The surface to be covered belongs to 4-methyl-5(B-hydroxyethyl)-thiazole monophosphate biosynthesis protein from Coriobacteriales, and it is a varied one. Loops offer exposed backbone and charged side chains of both signs, a strand adds more backbone and a few larger side chains, and two helices contribute small nonpolar patches edged with acidic residues. The binder is a minibinder of 73 residues that meets this surface mostly with its third helix. Every structure here is a computed model, and every verdict on binding is inferred from such models, with nothing measured at the bench.

Target sequence: MAKVAILLADGFETIEALAPADVLRRAGEDVSLVTINALPHVTTAHGIGIDCDATLDEYDFGACDLIVLPGGMPGTTNLRANERVCELTRQFMSEKRLGAICAAPSILAELGLLDGRVATCYPGCEGAFPAGVRPEELGVYTDDNLVTASGPGFAVDFGLALLELLEGAEAAQRIAAGMLVGR

Starting binder sequence: GLTLAEQLEVLRIAFLNADITYSQYKSEFDKLVEAGKALSPEEKMAFKRAKVINQPTMFRYRMMSPEQQKRYQ

Predicted starting complex, target first:
Amino acid sequence: MAKVAILLADGFETIEALAPADVLRRAGEDVSLVTINALPHVTTAHGIGIDCDATLDEYDFGACDLIVLPGGMPGTTNLRANERVCELTRQFMSEKRLGAICAAPSILAELGLLDGRVATCYPGCEGAFPAGVRPEELGVYTDDNLVTASGPGFAVDFGLALLELLEGAEAAQRIAAGMLVGR
Amino acid sequence: GLTLAEQLEVLRIAFLNADITYSQYKSEFDKLVEAGKALSPEEKMAFKRAKVINQPTMFRYRMMSPEQQKRYQ
Repeated sequence: MAKVAILLADGFETIEALAPADVLRRAGEDVSLVTINALPHVTTAHGIGIDCDATLDEYDFGACDLIVLPGGMPGTTNLRANERVCELTRQFMSEKRLGAICAAPSILAELGLLDGRVATCYPGCEGAFPAGVRPEELGVYTDDNLVTASGPGFAVDFGLALLELLEGAEAAQRIAAGMLVGR
Repeated sequence: GLTLAEQLEVLRIAFLNADITYSQYKSEFDKLVEAGKALSPEEKMAFKRAKVINQPTMFRYRMMSPEQQKRYQ
């Protein structure tokens, strides 16, 4: 059982956070919705109120195996502006595992973390990407400890790729089959 | 001859065209990864990118058509 924190700011993309949370929880992972807000409540980019499991100050990132950065605007901007989120992003990129989807991979690029890596993002969000980092095709890409996905249409596949990173292909295939994905 | 990076792309295309099974794809991919350890630093960067783009993953299997998937079950 891996411990996963999905980091939520007001204006996050609903599907991009909740699809991987659902996928990973179906697999039995310990998934926490962790908000950067002072109180454990956050509103999605589409006006949906979410009760979070913890705030940043309450959650033990020392025991955490994976952080996930959903996209959405202004959610991505709000995550990027938070110094603790940037610190965690650097730490998990170098020492643990990280997932980022849609606009959120731009955070990695702006922090200078994508040199020599392969990562995708939402079209138009690649402005800070080093040359050669972004693949031509939209999709989901796993580069060692980093999983990135292009946008909300890939959110379930993004969750399955995170599960594959944590537990291997058999676990991901079992969950996908139970969810009737790709039938 | 094809470079190792080009061989990875050919391998992925063969899998997506149902010319090889997923098991064959994974096995041949691993052999090419092993061969890549002998590459120069410059060659390793291009090869690293090709490995990520062409790796046998759950996502790649799901991009096959349902008919192609049936052939490899």

In the starting model, binder residue K48 forms a salt bridge with target D143 and a hydrogen bond to the backbone of G116, though it also sits near the like-charged R117. R49 hydrogen-bonds to the backbone of G132 and R134 and rests against V118. V52 touches V118 and D143, I53 meets P135, and Q55 hydrogen-bonds to the backbone of T142. Further along the helix, M58 contacts Q173, F59 lies against G139, V140, F154 and D157, and R62 pairs with D157 while touching V181. This design is the first parent.

Were the binder to take on R49N and R62V together, the predicted result would be a loss of binding, so the parent stays. Both positions are on helix 3. In the parent, R49 holds the backbone of G132 and R134, and R62 forms a salt bridge with D157. The model gives no dependable placement for the new side chains, so their contacts cannot be read. Valine has no charge to offer D157, which may be part of the loss, but the pair does not show which mutation matters more.

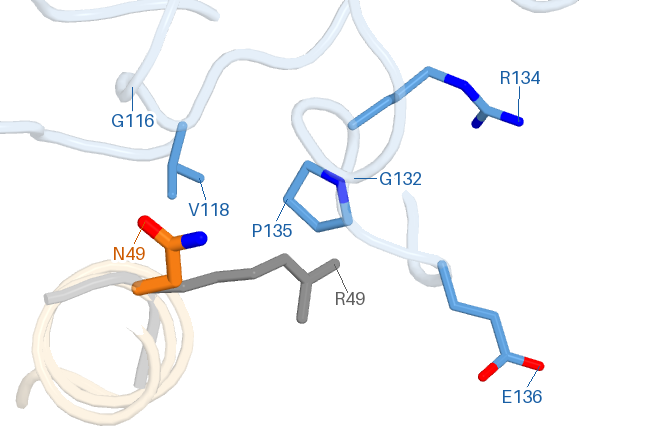
Close-up of R49N, with the old side chain in gray, the new one in orange and the target's residues, including V118, G132 and R134, in blue. In every panel, a dashed line is a polar contact in that particular model; the text counts only contacts that most of the models share.

I53F and F59E, again both on helix 3, are predicted to disfavor binding to the target strongly, and the parent is kept. I53 sits against P135, while F59 covers a largely nonpolar patch of G139, V140 and F154, with D157 beside it. The variant's interface is not modelled reliably enough to list new contacts. A likely reason for trouble is that glutamate brings a negative charge to a place where the target offers nonpolar surface and an acid. The share owed to I53F remains unknown.

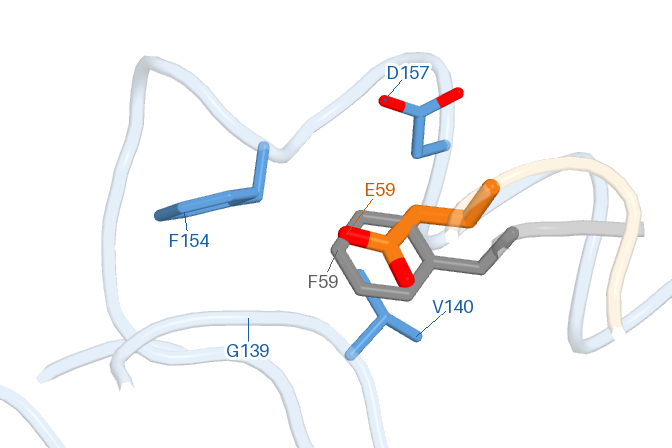
Close-up of F59E, with target residues G139, V140, F154 and D157.

The variant carrying V52A and R62D looks like a worse binder than the parent, by prediction, and is not carried forward. V52 fills space against V118 and D143, and R62 pairs with D157. Once more the modelled pose is too uncertain to say what the new residues touch. Alanine is smaller than valine, and aspartate would replace attraction to D157 with repulsion; either could plausibly contribute, and the variant does not separate them.

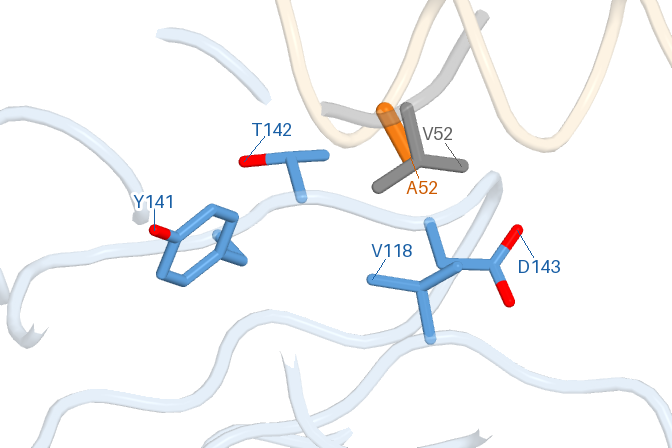
Close-up of V52A, with target residues V118, Y141, T142 and D143.

If we introduce F59M, what we will see, according to the models, is tighter binding, and the mutation is carried into the new parent. The whole binder shifts slightly on the target. F59 had touched G139, V140, F154 and D157; M59 instead packs against L160 and A161. Elsewhere, P56 now meets Y141, and R62 exchanges its salt bridge with D157 for one with E164, also touching A169. Since both side chains at 59 are large and nonpolar, the gain probably owes something to the new pose as well as to methionine itself.

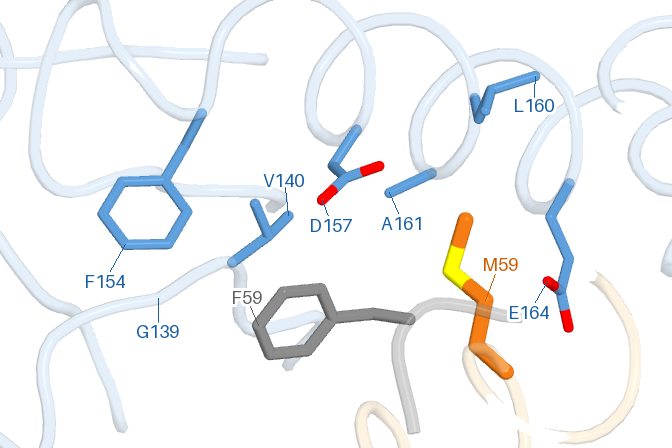
Close-up of F59M, with target residues that include V140, D157, L160 and A161.

Were the binder to take on M45T, the predicted result would be a large loss of binding, and the parent is unchanged. M45, near the start of the helix 3 contact surface, rests on the target's G116. T45 makes no lasting contact with the target. Q55 does pick up a hydrogen bond to the backbone of T142, but this evidently does not compensate. Threonine is shorter and more polar than methionine, so the simplest inference is that nonpolar contact at G116 is lost.

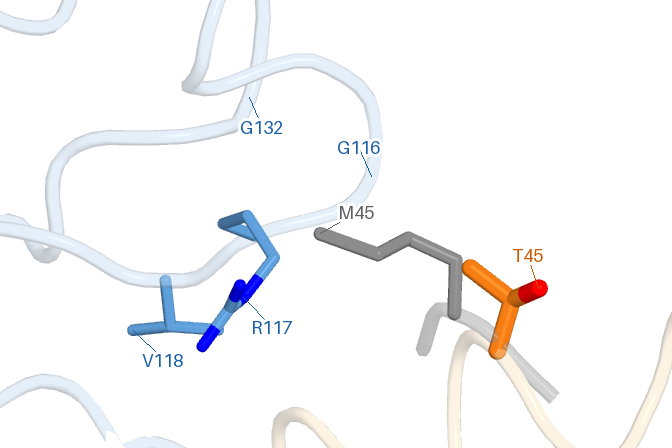
Close-up of M45T, with target residues G116, R117, V118 and G132.

E9D, on helix 1, and P56S, on helix 3, are together predicted to favor binding to the target by a large margin, and both enter the parent. Residue 9 touches nothing on the target before or after, so the contacts give no account of its part. At 56, proline only packs against Y141; serine keeps that contact and adds a hydrogen bond to the backbone of V140. I53 also settles against P135. A small polar side chain that can hydrogen-bond, as proline's cannot, seems well suited to this strand, though the two mutations were not tested apart.

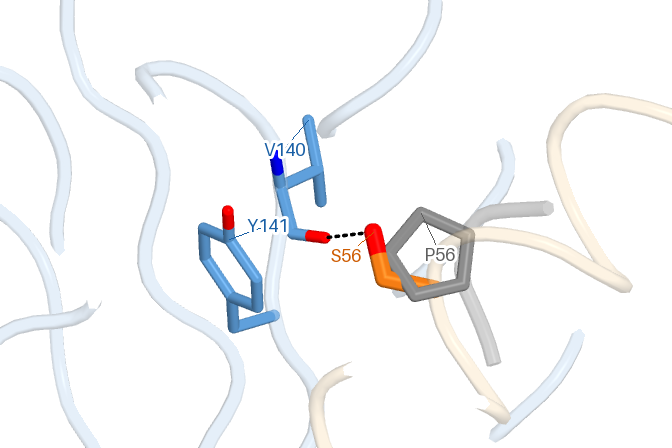
Close-up of P56S, with target residues V140 and Y141.

The R62D variant looks like a worse binder than the parent, again by prediction, so R62 is retained. In the current pose, R62 forms a salt bridge with E164 and packs on A169 and Q173. D62 instead leaves two negative charges near each other, and neighboring M63 loses its contact with Q173. Repulsion in place of attraction is the likely cause.

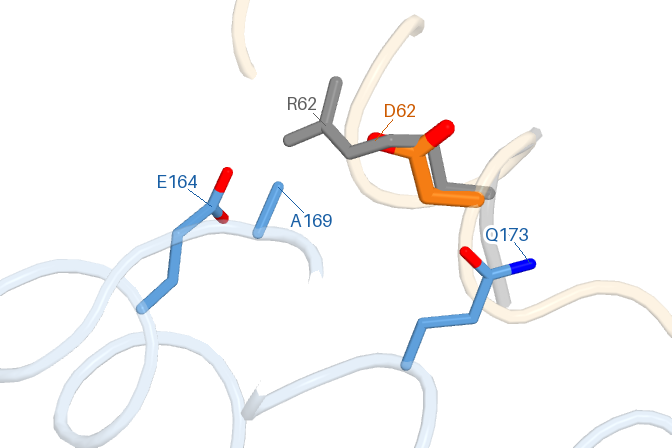
Close-up of R62D, with target residues E164, A169 and Q173.

If we introduce R12N and M64R, what we will see is looser binding, as far as the models can tell, and the parent stands. R12, on helix 1, forms a salt bridge with E137, and N12 makes no lasting contact. M64, in a loop, only grazes G182, and R64 does the same. M63 gains A176 while M59 loses L160. The missing charge pair at E137 is the clearest change, but the M64R contribution cannot be ruled out.

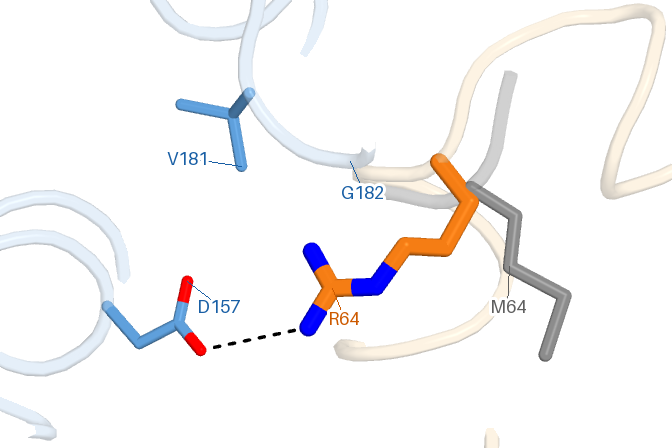
Close-up of M64R, with target residues D157, V181 and G182.

Were the binder to take on K48E and R49F, the predicted result would be a large loss of binding, and neither is kept. K48's salt bridge with D143 and its hydrogen bond to the G116 backbone both vanish, and E48 finds no steady partner. F49 still packs on V118 and adds R134 and P135, but the hydrogen bonds from R49 to the backbone of G132 and R134 are gone. M45 also loses G116. The added nonpolar contact apparently does not repay the lost polar ones, although the pair leaves the blame undivided.

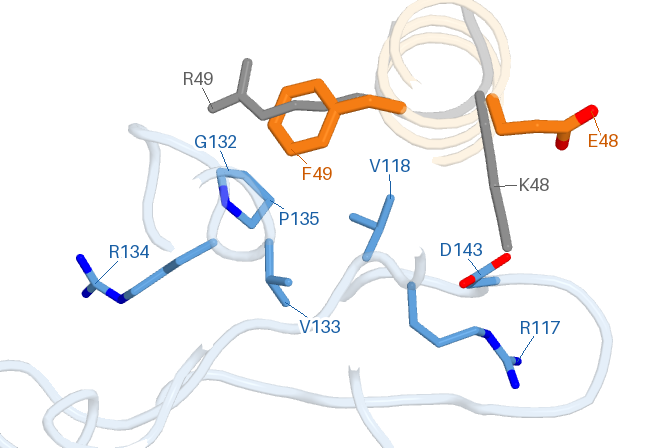
Close-up of K48E and R49F, with target residues that include R117, V118, R134, P135 and D143.

R12Y within the binding region of the binder is predicted to disfavor binding to the target strongly, and the parent keeps its arginine. The salt bridge between R12 and E137 gives way to a glancing touch from Y12. M59 gains E164 but loses L160, and S65 picks up a hydrogen bond to the backbone of G182. Tyrosine is large and aromatic but carries no positive charge, which is probably what E137 calls for.

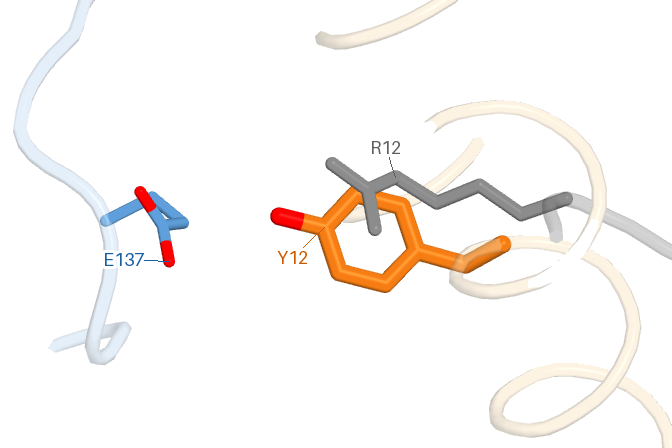
Close-up of R12Y, with target residue E137.

The variant with R62N and M64T looks like a worse binder than the parent in the predictions, and is set aside. N62 keeps the contact with Q173 but gives up both the salt bridge with E164 and the packing on A169. At 64, threonine brushes G182 much as methionine did. Asparagine is polar but uncharged, so the lost charge pairing is the likelier explanation, with some doubt left by the second mutation.

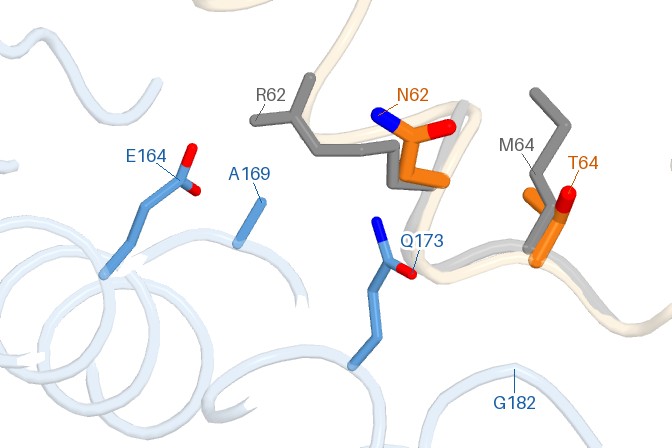
Close-up of R62N and M64T, with target residues E164, A169, Q173 and G182.

If we introduce A50Q, what we will see is steady binding, by the models' estimate, and the parent is left as it was. Residue 50 is on helix 3 but makes no steady contact with the target as either alanine or glutamine. A longer polar side chain there seems simply to have nothing to engage.

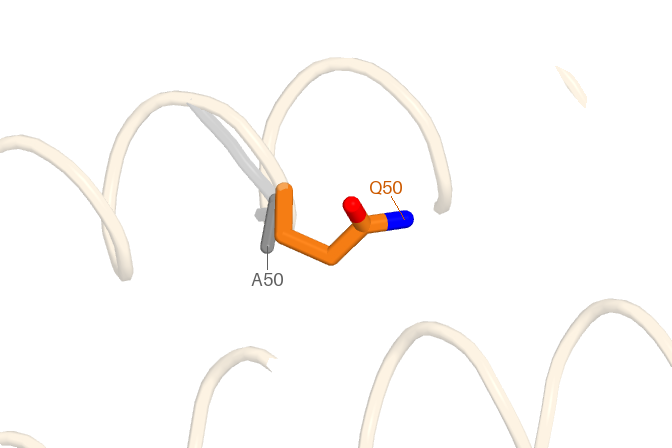
Close-up of A50Q, where no target residue is near enough to be drawn.

Were the binder to take on M59F, the predicted result would be an improvement in binding, and F59 returns to the parent. M59 packs on L160 and A161; F59 holds both and also reaches D157. The broader aromatic side chain plausibly covers more of this patch. Methionine was favored over phenylalanine in the earlier pose, so the preference between them appears to depend on the surrounding interface.

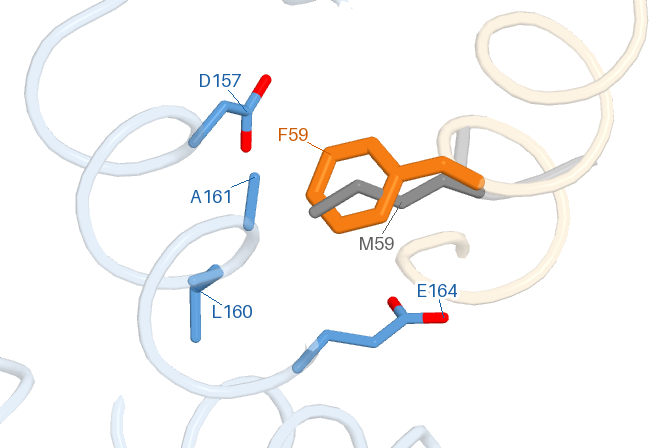
Close-up of M59F, with target residues D157, L160, A161 and E164.

V52I within the binding region has a neutral predicted influence on binding to the target, and the parent keeps valine. V52 packs on V118, Y141 and D143, and I52 touches the same three. The extra carbon of isoleucine adds bulk but no new partner, which fits the unchanged result.

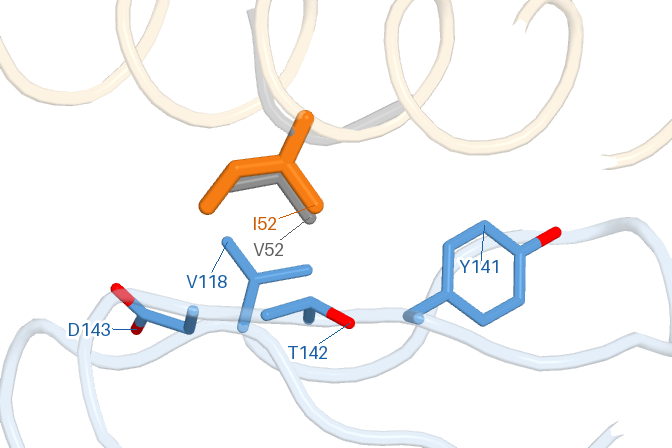
Close-up of V52I, with target residues V118, Y141, T142 and D143.

The K48R variant looks like neither a better nor a worse binder than the parent, on prediction, and lysine stays. R48 preserves the salt bridge with D143 and the proximity to R117, but not the hydrogen bond to the G116 backbone. Keeping the positive charge opposite D143 may be what holds binding level.

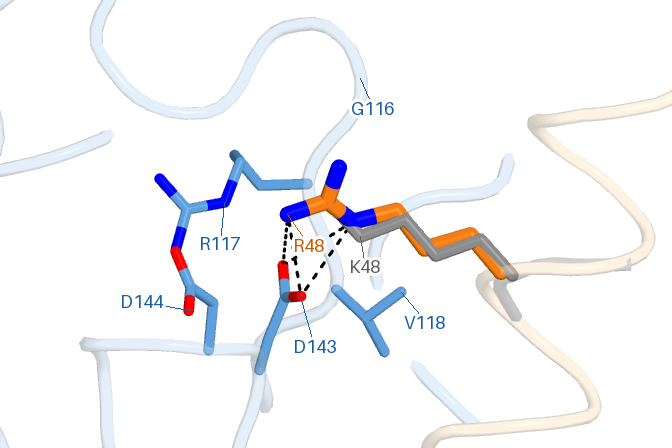
Close-up of K48R, with target residues that include G116, R117 and D143.

The best design overall is the parent that took on M59F. Because that mutation restores the original phenylalanine, the design differs from the start only by E9D and P56S, and it is predicted to bind far better than the start.

Final binder sequence: GLTLAEQLDVLRIAFLNADITYSQYKSEFDKLVEAGKALSPEEKMAFKRAKVINQSTMFRYRMMSPEQQKRYQ

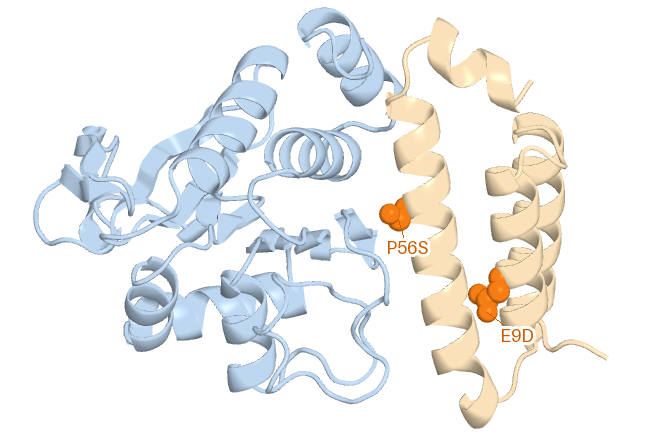
The whole final complex, with the target in pale blue, the binder in pale orange and the side chains that differ from the start, at positions 9 and 56, as orange spheres.

What this target wants, as far as the predictions go, is a helix that matches charge at a few points and nonpolar bulk between them. They favor a positive side chain at 12, facing E137, and at 62, facing E164; every replacement tried at either position lowers predicted binding. At 48, lysine and arginine serve equally well opposite D143, while glutamate appears only in a poor pair. Arginine at 49 holds backbone on the G132 to R134 loop, and both variants that replace it do worse, though never with that mutation alone.

Nonpolar side chains are favored at 45, against G116, and at 59, against L160 and A161, where phenylalanine suits the final pose. Valine or isoleucine serves at 52, and alanine is doubtful there. Serine at 56 is promising for its hydrogen bond to V140, but its benefit is not separated from that of E9D, which the contacts leave unexplained. The predictions advise against acidic residues beside E164, and against trading a charge pair for a merely polar or aromatic side chain. Position 50 looks tolerant, and position 64 remains undecided.